# Mutating a nanobody against a DUF4160 protein

The target is a DUF4160 domain-containing protein from Chloroflexota, possibly a single domain of it. All structures and binding effects here are computed, and none has been measured.

Target sequence: MSPTVLRDKGYRFVIYTHDHEPAHVHVMKAENEAVVDIRPDVSLRNNYGFKSREIKDILQITEDNVEYLRDEWDRIHADE

Starting nanobody: QVQLQESGGGTVQPGGSLKLSCSAAPEIFNDDYNTGWFRQAPGQEREFVAGIMWALNKTYYADSVKGRFTISRDNAMNAVYLQMNSVKAEDTAVYYCAAWAFYLPRPSPGEVDYWGQGTQVTVSS

Backbone model:
């Protein structure tokens, strides 16, 4: 299993095989984590430790890569 | 204290154009908030019309106005605009400026942090 689908600015974007709809990514850096929905829109679901500036960066990176992340979600969960 | 103030409402013929303005207090007009427009026709709930995410510099539109309305902002004026083109009778409503948390692209009315007082737009022949 290779859960990391994107790395940017020290953030790791992870899609787990056992996660369920709605489509989302886990974003991690050090001990912090955010959960970001990617369909229908990019939206913060949960924030565990990131500051507002970091969340703004995370949302920007997510939006810039959203079609790739959606494709990766669909690939990873093809039979769910 | 007034946080959001709309202007530019009025009567317009079908197919015409109208530009709404929203003046925002500096504590709202920044990258902690998205700003946008809702509208309410008589007997209806407030519905999302358009929003602009400051942090992402991205715009969002309700399907009913997409291609006809354009949201924009002017940082020098601390203002957000709604350019309404090709207006229809169903666009008749009170239009509200709204602001909400930066991490929500499309809020429900209950997720809006600040409302303006509203400006009437009437589309009539």
């Amino acid at each position: 299993m290779s859960p990391t689908v994107l790395r940017d600015k020290g953030y790791r974007f992870v899609i787990y095989t056992h996660d369920h709809e709605p489509a989302h990514v886990h974003v991690m850096k050090a001990e912090n984590e955010a959960v970001v929905d990617i369909r229908p829109d990019v939206s913060l679901r949960n924030n565990y430790g990131f500051k507002s500036r970091e969340i703004k960066d995370i949302l920007q990176i997510t939006e810039d890569n959203v079609e790739y992340l959606r494709d990766e979600w669909d690939r990873i969960h093809a039979d769910e | 204290q007034v946080q959001l103030q709309e202007s530019g409402g009025g009567t317009v013929q079908p197919g015409g154009s109208l530009k709404l303005s929203c003046s925002a207090a500096p504590e709202i007009f920044n990258d902690d908030y998205n700003t946008g427009w809702f509208r309410q026709a008589p007997g209806q709930e407030r519905e999302f019309v358009a929003g602009i995410m400051w942090a992402l510099n991205k715009t969002y539109y309700a399907d009913s106005v997409k291609g006809r309305f354009t949201i924009s902002r002017d940082n020098a004026m601390n203002a957000v605009y709604l350019q309404m083109n090709s207006v229809k009778a169903e666009d008749t409503a009170v239009y509200y400026c709204a602001a909400w948390a930066f991490y929500l692209p499309r809020p429900s009315p209950g997720e809006v942090d600040y409302w303006g007082q509203g400006t009437q737009v009437t589309v009539s022949s």

Numbering runs sequentially along each chain, without an antibody scheme.

The starting nanobody covers a target helix and a neighbouring loop and strand. On the helix, CDR1 residues Asp31 and Asp32 form salt bridges with target Lys56. From CDR2, Leu56 rests against target Leu59, Gln60 and Glu63, while Lys58 pairs with Glu63. Phe102 of CDR3 lies across target Ser52, Ile55, Lys56 and Leu59.

At the strand, binder Tyr103 makes a backbone-to-backbone hydrogen bond with target Leu44. Binder Tyr60, Pro105 and Arg106 gather around target Asp41 in the loop.

Each candidate is built on and compared with the reference, the best design so far.

## N34S

N34S greatly improves predicted binding and becomes the reference. Neither asparagine nor serine at this CDR1 position touches the target steadily, although binder Leu56 now reaches target Val42. The smaller side chain may help the binding loops settle, an indirect effect that the contacts cannot confirm.

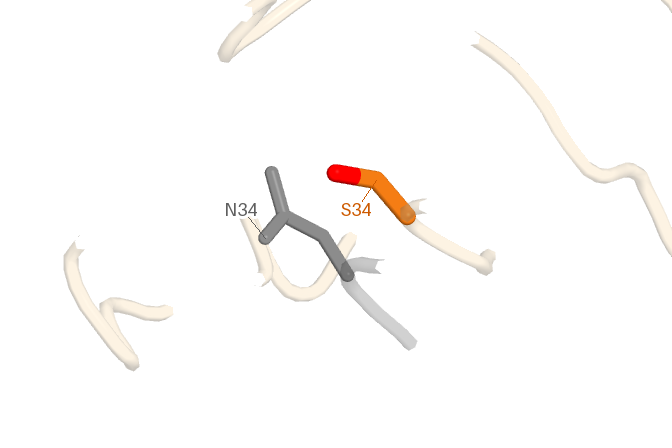
N34S, with no target residue close enough to draw; close-ups show old side chains in gray, new ones in orange and target residues in blue. In every panel, a dashed line is a polar contact in that particular model; the description keeps to bonds found in a majority of the models.

## Y103I/L104K

With Y103I/L104K, the modelled interaction gets much weaker, and no reliable pose emerges. In CDR3, Tyr103 holds target Leu44, while Leu104 only grazes target Ser43 and Leu44. A branched side chain or a new charge could disturb this pairing with the strand.

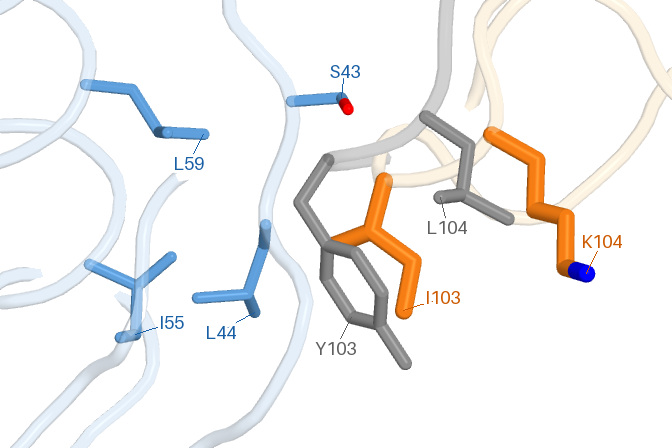
Y103I/L104K beside target Ser43, Leu44, Ile55 and Leu59.

## W54R/L104Y

W54R/L104Y is predicted to impair binding severely, leaving the nanobody's placement uncertain. Trp54 in CDR2 only brushes target Lys56, and Leu104 is similarly peripheral. Arginine might repel that lysine, or tyrosine might crowd the target strand; this pair cannot distinguish the two.

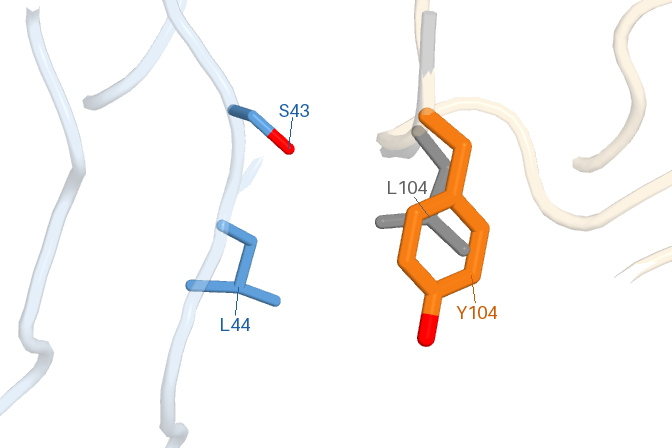
L104Y near target Ser43 and Leu44.

## F102T/Y103M

Predicted binding is sharply reduced by F102T/Y103M, and the complex cannot be modelled with confidence. Both CDR3 rings go at once: Phe102 from target Ser52, Ile55 and Lys56, and Tyr103 from target Leu44. A small polar threonine and a flexible methionine probably cover this surface poorly.

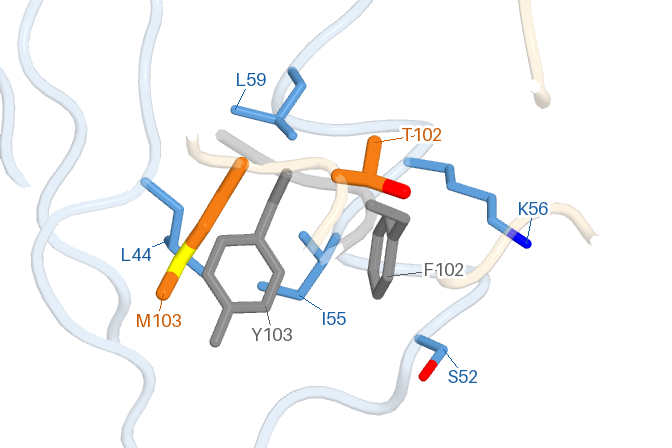
F102T/Y103M laid onto the reference pose, with target Leu44, Ser52, Ile55, Lys56 and Leu59.

## D31E/P105Q

D31E/P105Q makes the modelled interaction far weaker, with no dependable pose. In the reference, Asp31 engages target Lys56 through its charge and a backbone hydrogen bond, and Pro105 sits against target Asp41 and Ser43. Glutamate keeps the charge, so losing proline's rigidity is the likelier cause, though neither mutation is tested alone.

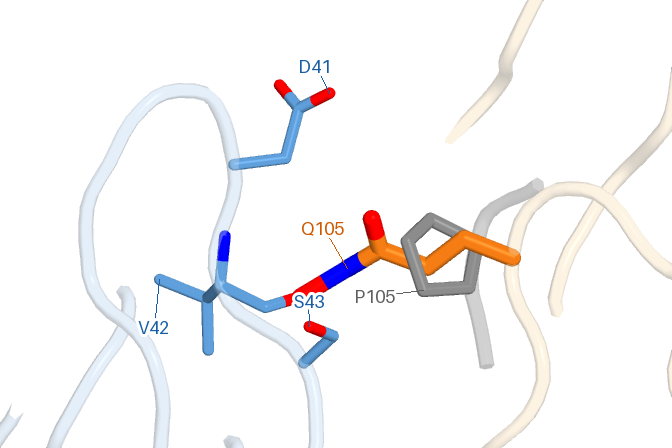
P105Q beside target Asp41, Val42 and Ser43.

## A101P/S108R

A101P/S108R improves predicted binding, and both mutations enter the reference. Neither CDR3 position contacts the target consistently, before or after, and the salt bridge from binder Asp31 to target Lys56 disappears. The contacts leave the gain unexplained; proline may stiffen the loop, but arginine could also contribute.

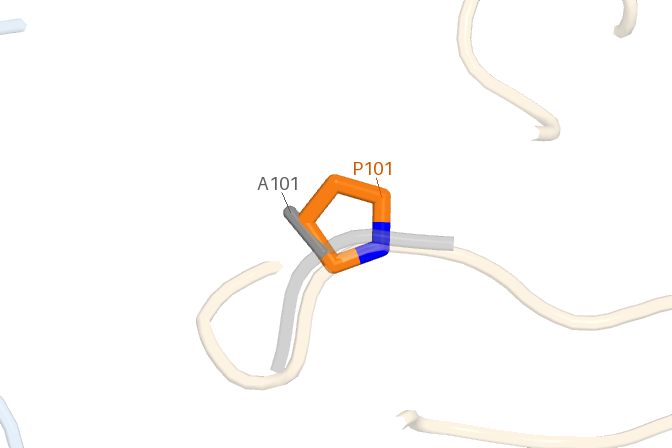
A101P, with no target residue near enough to draw.

## A55V

Predicted binding is essentially unchanged by A55V, so the reference stays. In CDR2, Ala55 skims target Leu59 and Gln60, whereas the larger valine leans on target Lys56. Binder Asp31 regains its salt bridge and Phe102 reaches target Leu59, yet the added contact brings no clear benefit.

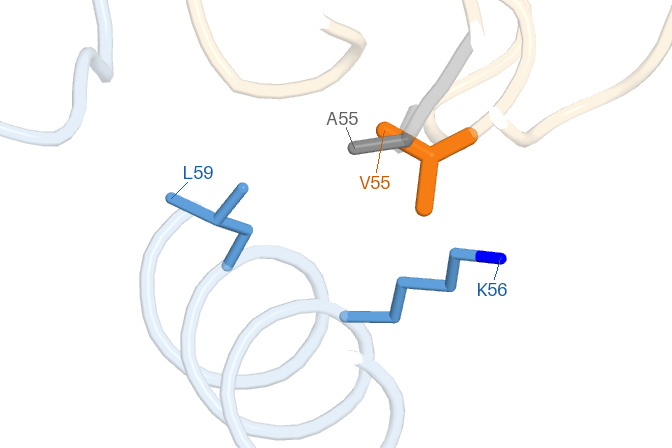
A55V with target Lys56 and Leu59.

## L104N/R106K

L104N/R106K strongly reduces predicted binding. Arg106's salt bridge with target Asp41 gives way to a glancing lysine contact, and Asn104 only brushes target Ser43. Binder Leu56 also loses target Val42, and Phe102 shifts from target Ser52 toward Leu59. Arginine's broad charged group may suit Asp41 better than lysine's, although the polar asparagine could share responsibility.

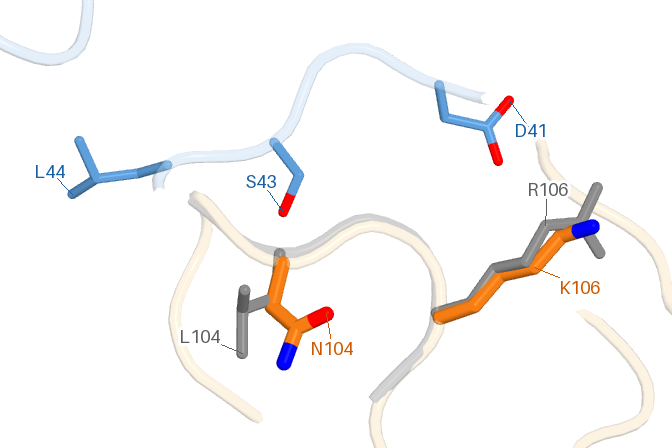
L104N/R106K with target Asp41, Ser43 and Leu44.

## I28L/A55V

The modelled interaction is about as strong with I28L/A55V, which is not carried forward. Position 28 in CDR1 makes no lasting target contact with either side chain, and Val55 again meets target Lys56. Since A55V alone is neutral, the conservative leucine swap appears neutral too.

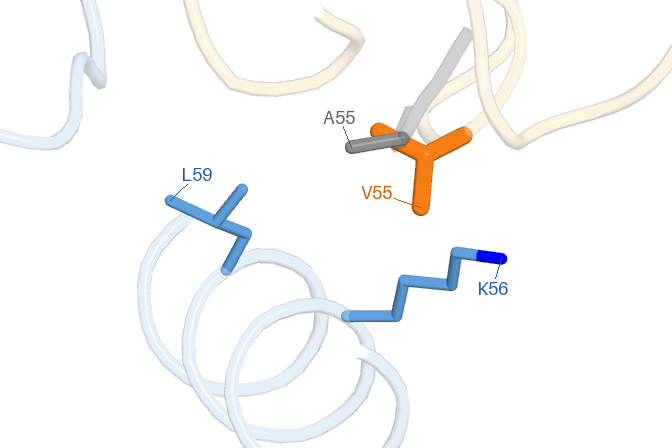
A55V from this pair, beside target Lys56 and Leu59.

## M53L/P105L

M53L/P105L is predicted to impair binding heavily and yields no trustworthy pose. Met53 in CDR2 lightly touches target Val42 and Leu59, while Pro105 fits against target Asp41 and Ser43. Both polar and hydrophobic replacements of Pro105 now accompany large losses, suggesting that its ring matters, although each comes with another mutation.

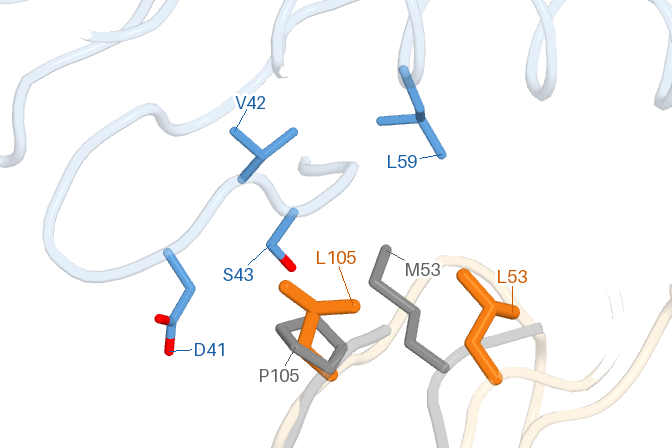
M53L/P105L laid onto the reference pose, with target Asp41, Val42, Ser43 and Leu59.

## W54R/A55V

W54R/A55V leaves predicted binding about the same, and the reference is kept. Arg54 gives up tryptophan's faint contact with target Lys56, which Val55 now touches. Arginine is tolerated here, pointing to L104Y as the likelier problem in W54R/L104Y, though the backgrounds differ.

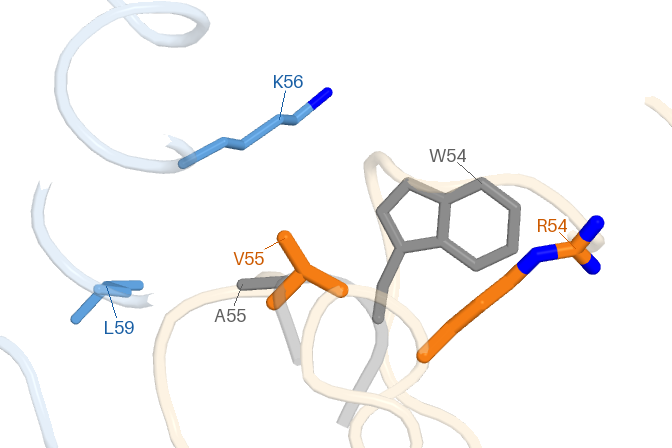
W54R/A55V near target Lys56 and Leu59.

## L56S/Y103L

L56S/Y103L weakens the modelled interaction greatly, and the docking becomes uncertain. Binder Leu56 spans target Val42, Leu59, Gln60 and Glu63, a patch that serine is probably too small and polar to cover. The simultaneous loss of Tyr103's ring beside target Leu44 could matter as much.

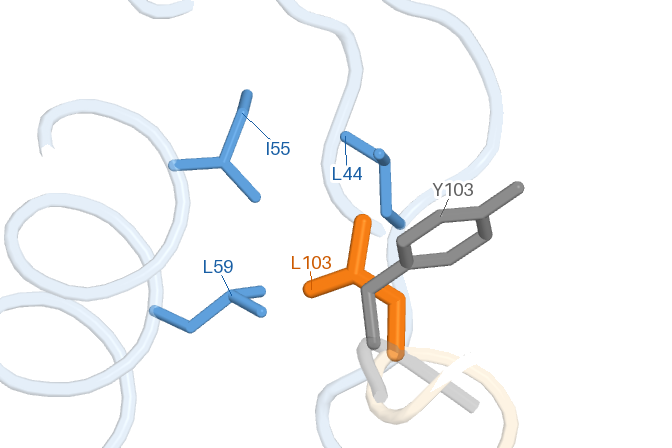
Y103L laid onto the reference pose, with target Leu44, Ile55 and Leu59.

## N30S/D32W

Predicted binding is improved by N30S/D32W, which becomes the reference. In CDR1, Asp32's salt bridge with target Lys56 is traded for a tryptophan lying across target Ser52, Arg53 and Lys56. Binder Trp54 also settles against Lys56, while position 30 still has no steady target contact. Broad aromatic cover of the long arginine and lysine side chains plausibly explains the gain, but D32W is not tested alone.

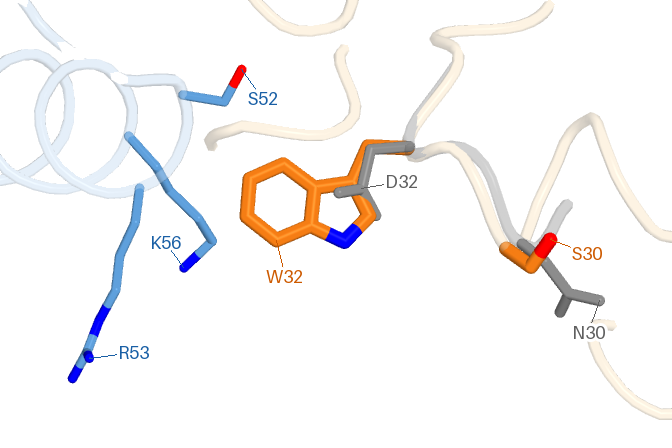
N30S/D32W with target Ser52, Arg53 and Lys56.

## Y103V

Y103V alone reduces predicted binding substantially. Valine keeps the backbone hydrogen bond to target Leu44 and even reaches target Leu59, but binder Phe102 loses target Lys56. The backbone pairing therefore seems insufficient without tyrosine's side chain, which may help position its neighbour.

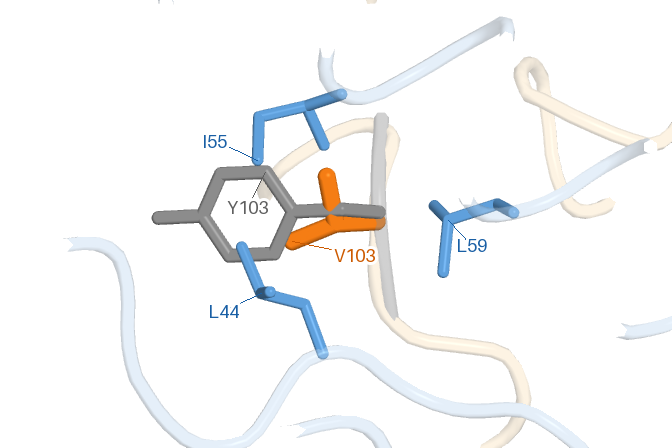
Y103V among target Leu44, Ile55 and Leu59.

## K58R/Y60K

The modelled interaction gets far weaker with K58R/Y60K, and no convincing pose remains. These CDR2 positions supply Lys58's salt bridge with target Glu63 and Tyr60's contact with target Asp41. Both replacements are positive and would face acidic residues, so complementary charge seems unable to substitute for the original shapes.

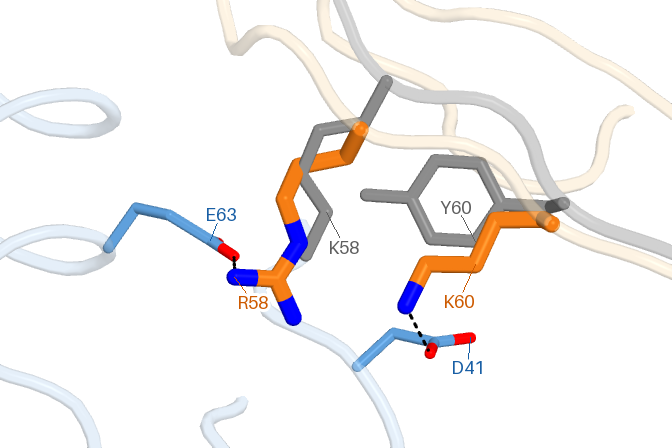
K58R/Y60K with target Asp41 and Glu63.

## K58Y

K58Y is predicted to impair binding markedly, again without a reliable pose. A neutral, bulky tyrosine cannot form Lys58's salt bridge with target Glu63. As the only mutation, it suggests that lysine's charge, slender shape or both are needed here.

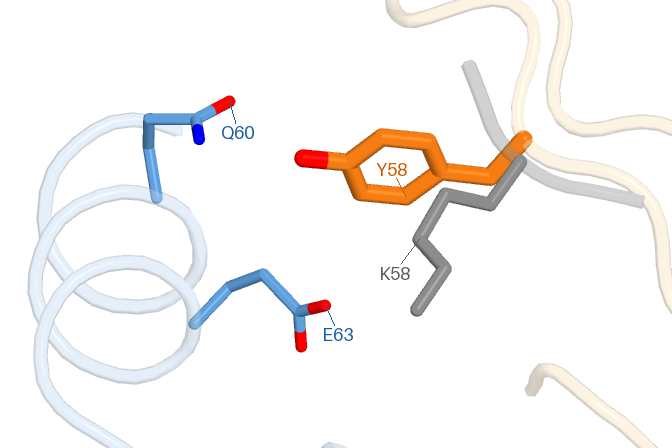
K58Y laid onto the reference pose, near target Gln60 and Glu63.

## Y103F

Y103F greatly reduces predicted binding. Phenylalanine preserves both the hydrogen bond and the packing with target Leu44. Elsewhere, binder Leu56 loses target Val42, and target Lys56 exchanges binder Trp54 for Ala55 and the Asp31 salt bridge. The missing hydroxyl appears important, although no identified contact shows why.

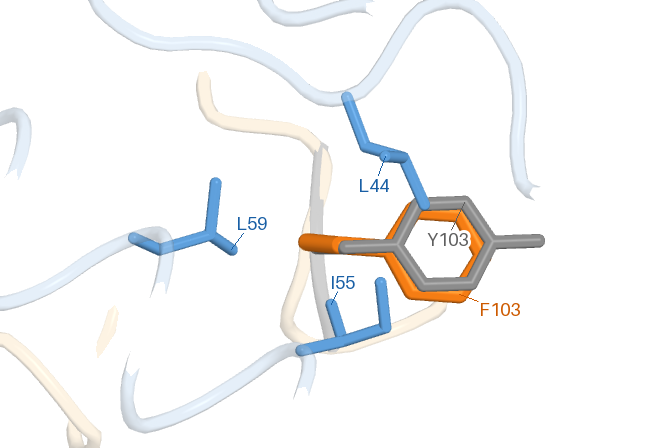
Y103F among target Leu44, Ile55 and Leu59.

## Y103V/L104E

With Y103V/L104E, predicted binding is much reduced. Val103 touches target Leu44 and Leu59 but lacks the backbone hydrogen bond, and Glu104 merely grazes target Ser43. Binder Trp54 and Phe102 both lose target Lys56. Y103V alone already causes a large loss, so glutamate's share is unclear.

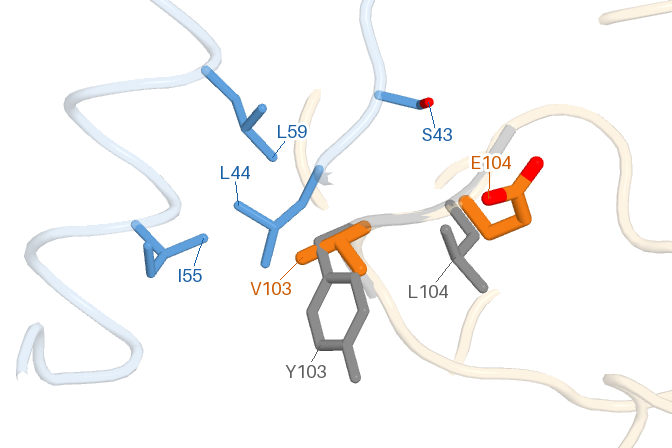
Y103V/L104E with target Ser43, Leu44, Ile55 and Leu59.

## The final design

The best design carries N30S/D32W/N34S/A101P/S108R. Its interface is confidently modelled, and its predicted binding is greatly improved over the start.

Final nanobody: QVQLQESGGGTVQPGGSLKLSCSAAPEIFSDWYSTGWFRQAPGQEREFVAGIMWALNKTYYADSVKGRFTISRDNAMNAVYLQMNSVKAEDTAVYYCAAWPFYLPRPRPGEVDYWGQGTQVTVSS

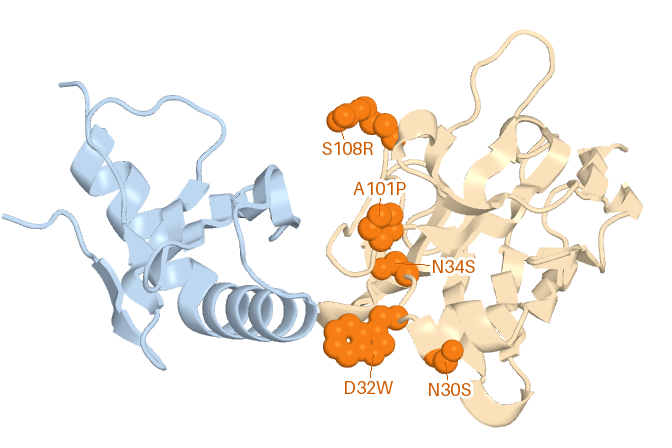
The final complex, with the target pale blue, the binder pale orange and side chains that differ from the start as orange spheres.

## What this target wants from a binder

Along the target helix, the predictions favor broad aromatic and hydrophobic cover: binder Trp32 over Ser52, Arg53 and Lys56, Phe102 over Ile55, and Leu56 over Leu59. Salt bridges to target Lys56 appear dispensable, whereas the acidic residues seem to want binder Lys58 at Glu63 and Arg106 at Asp41, with Tyr60 and Pro105 alongside.

At target Leu44, they favor backbone pairing with tyrosine specifically at binder position 103. The clearest things to avoid are replacing Tyr103, even with phenylalanine, and putting tyrosine in place of Lys58. Changes at binder positions 56, 60, 102, 104, 105 and 106 also accompany large predicted losses, but only in pairs.

The predicted gains come from around this core: Ser34 on its own, and Pro101 with Arg108 and Ser30 with Trp32 as pairs. Of these, only Trp32 steadily touches the target, so residues that may shape the loops deserve attention alongside those that make contact.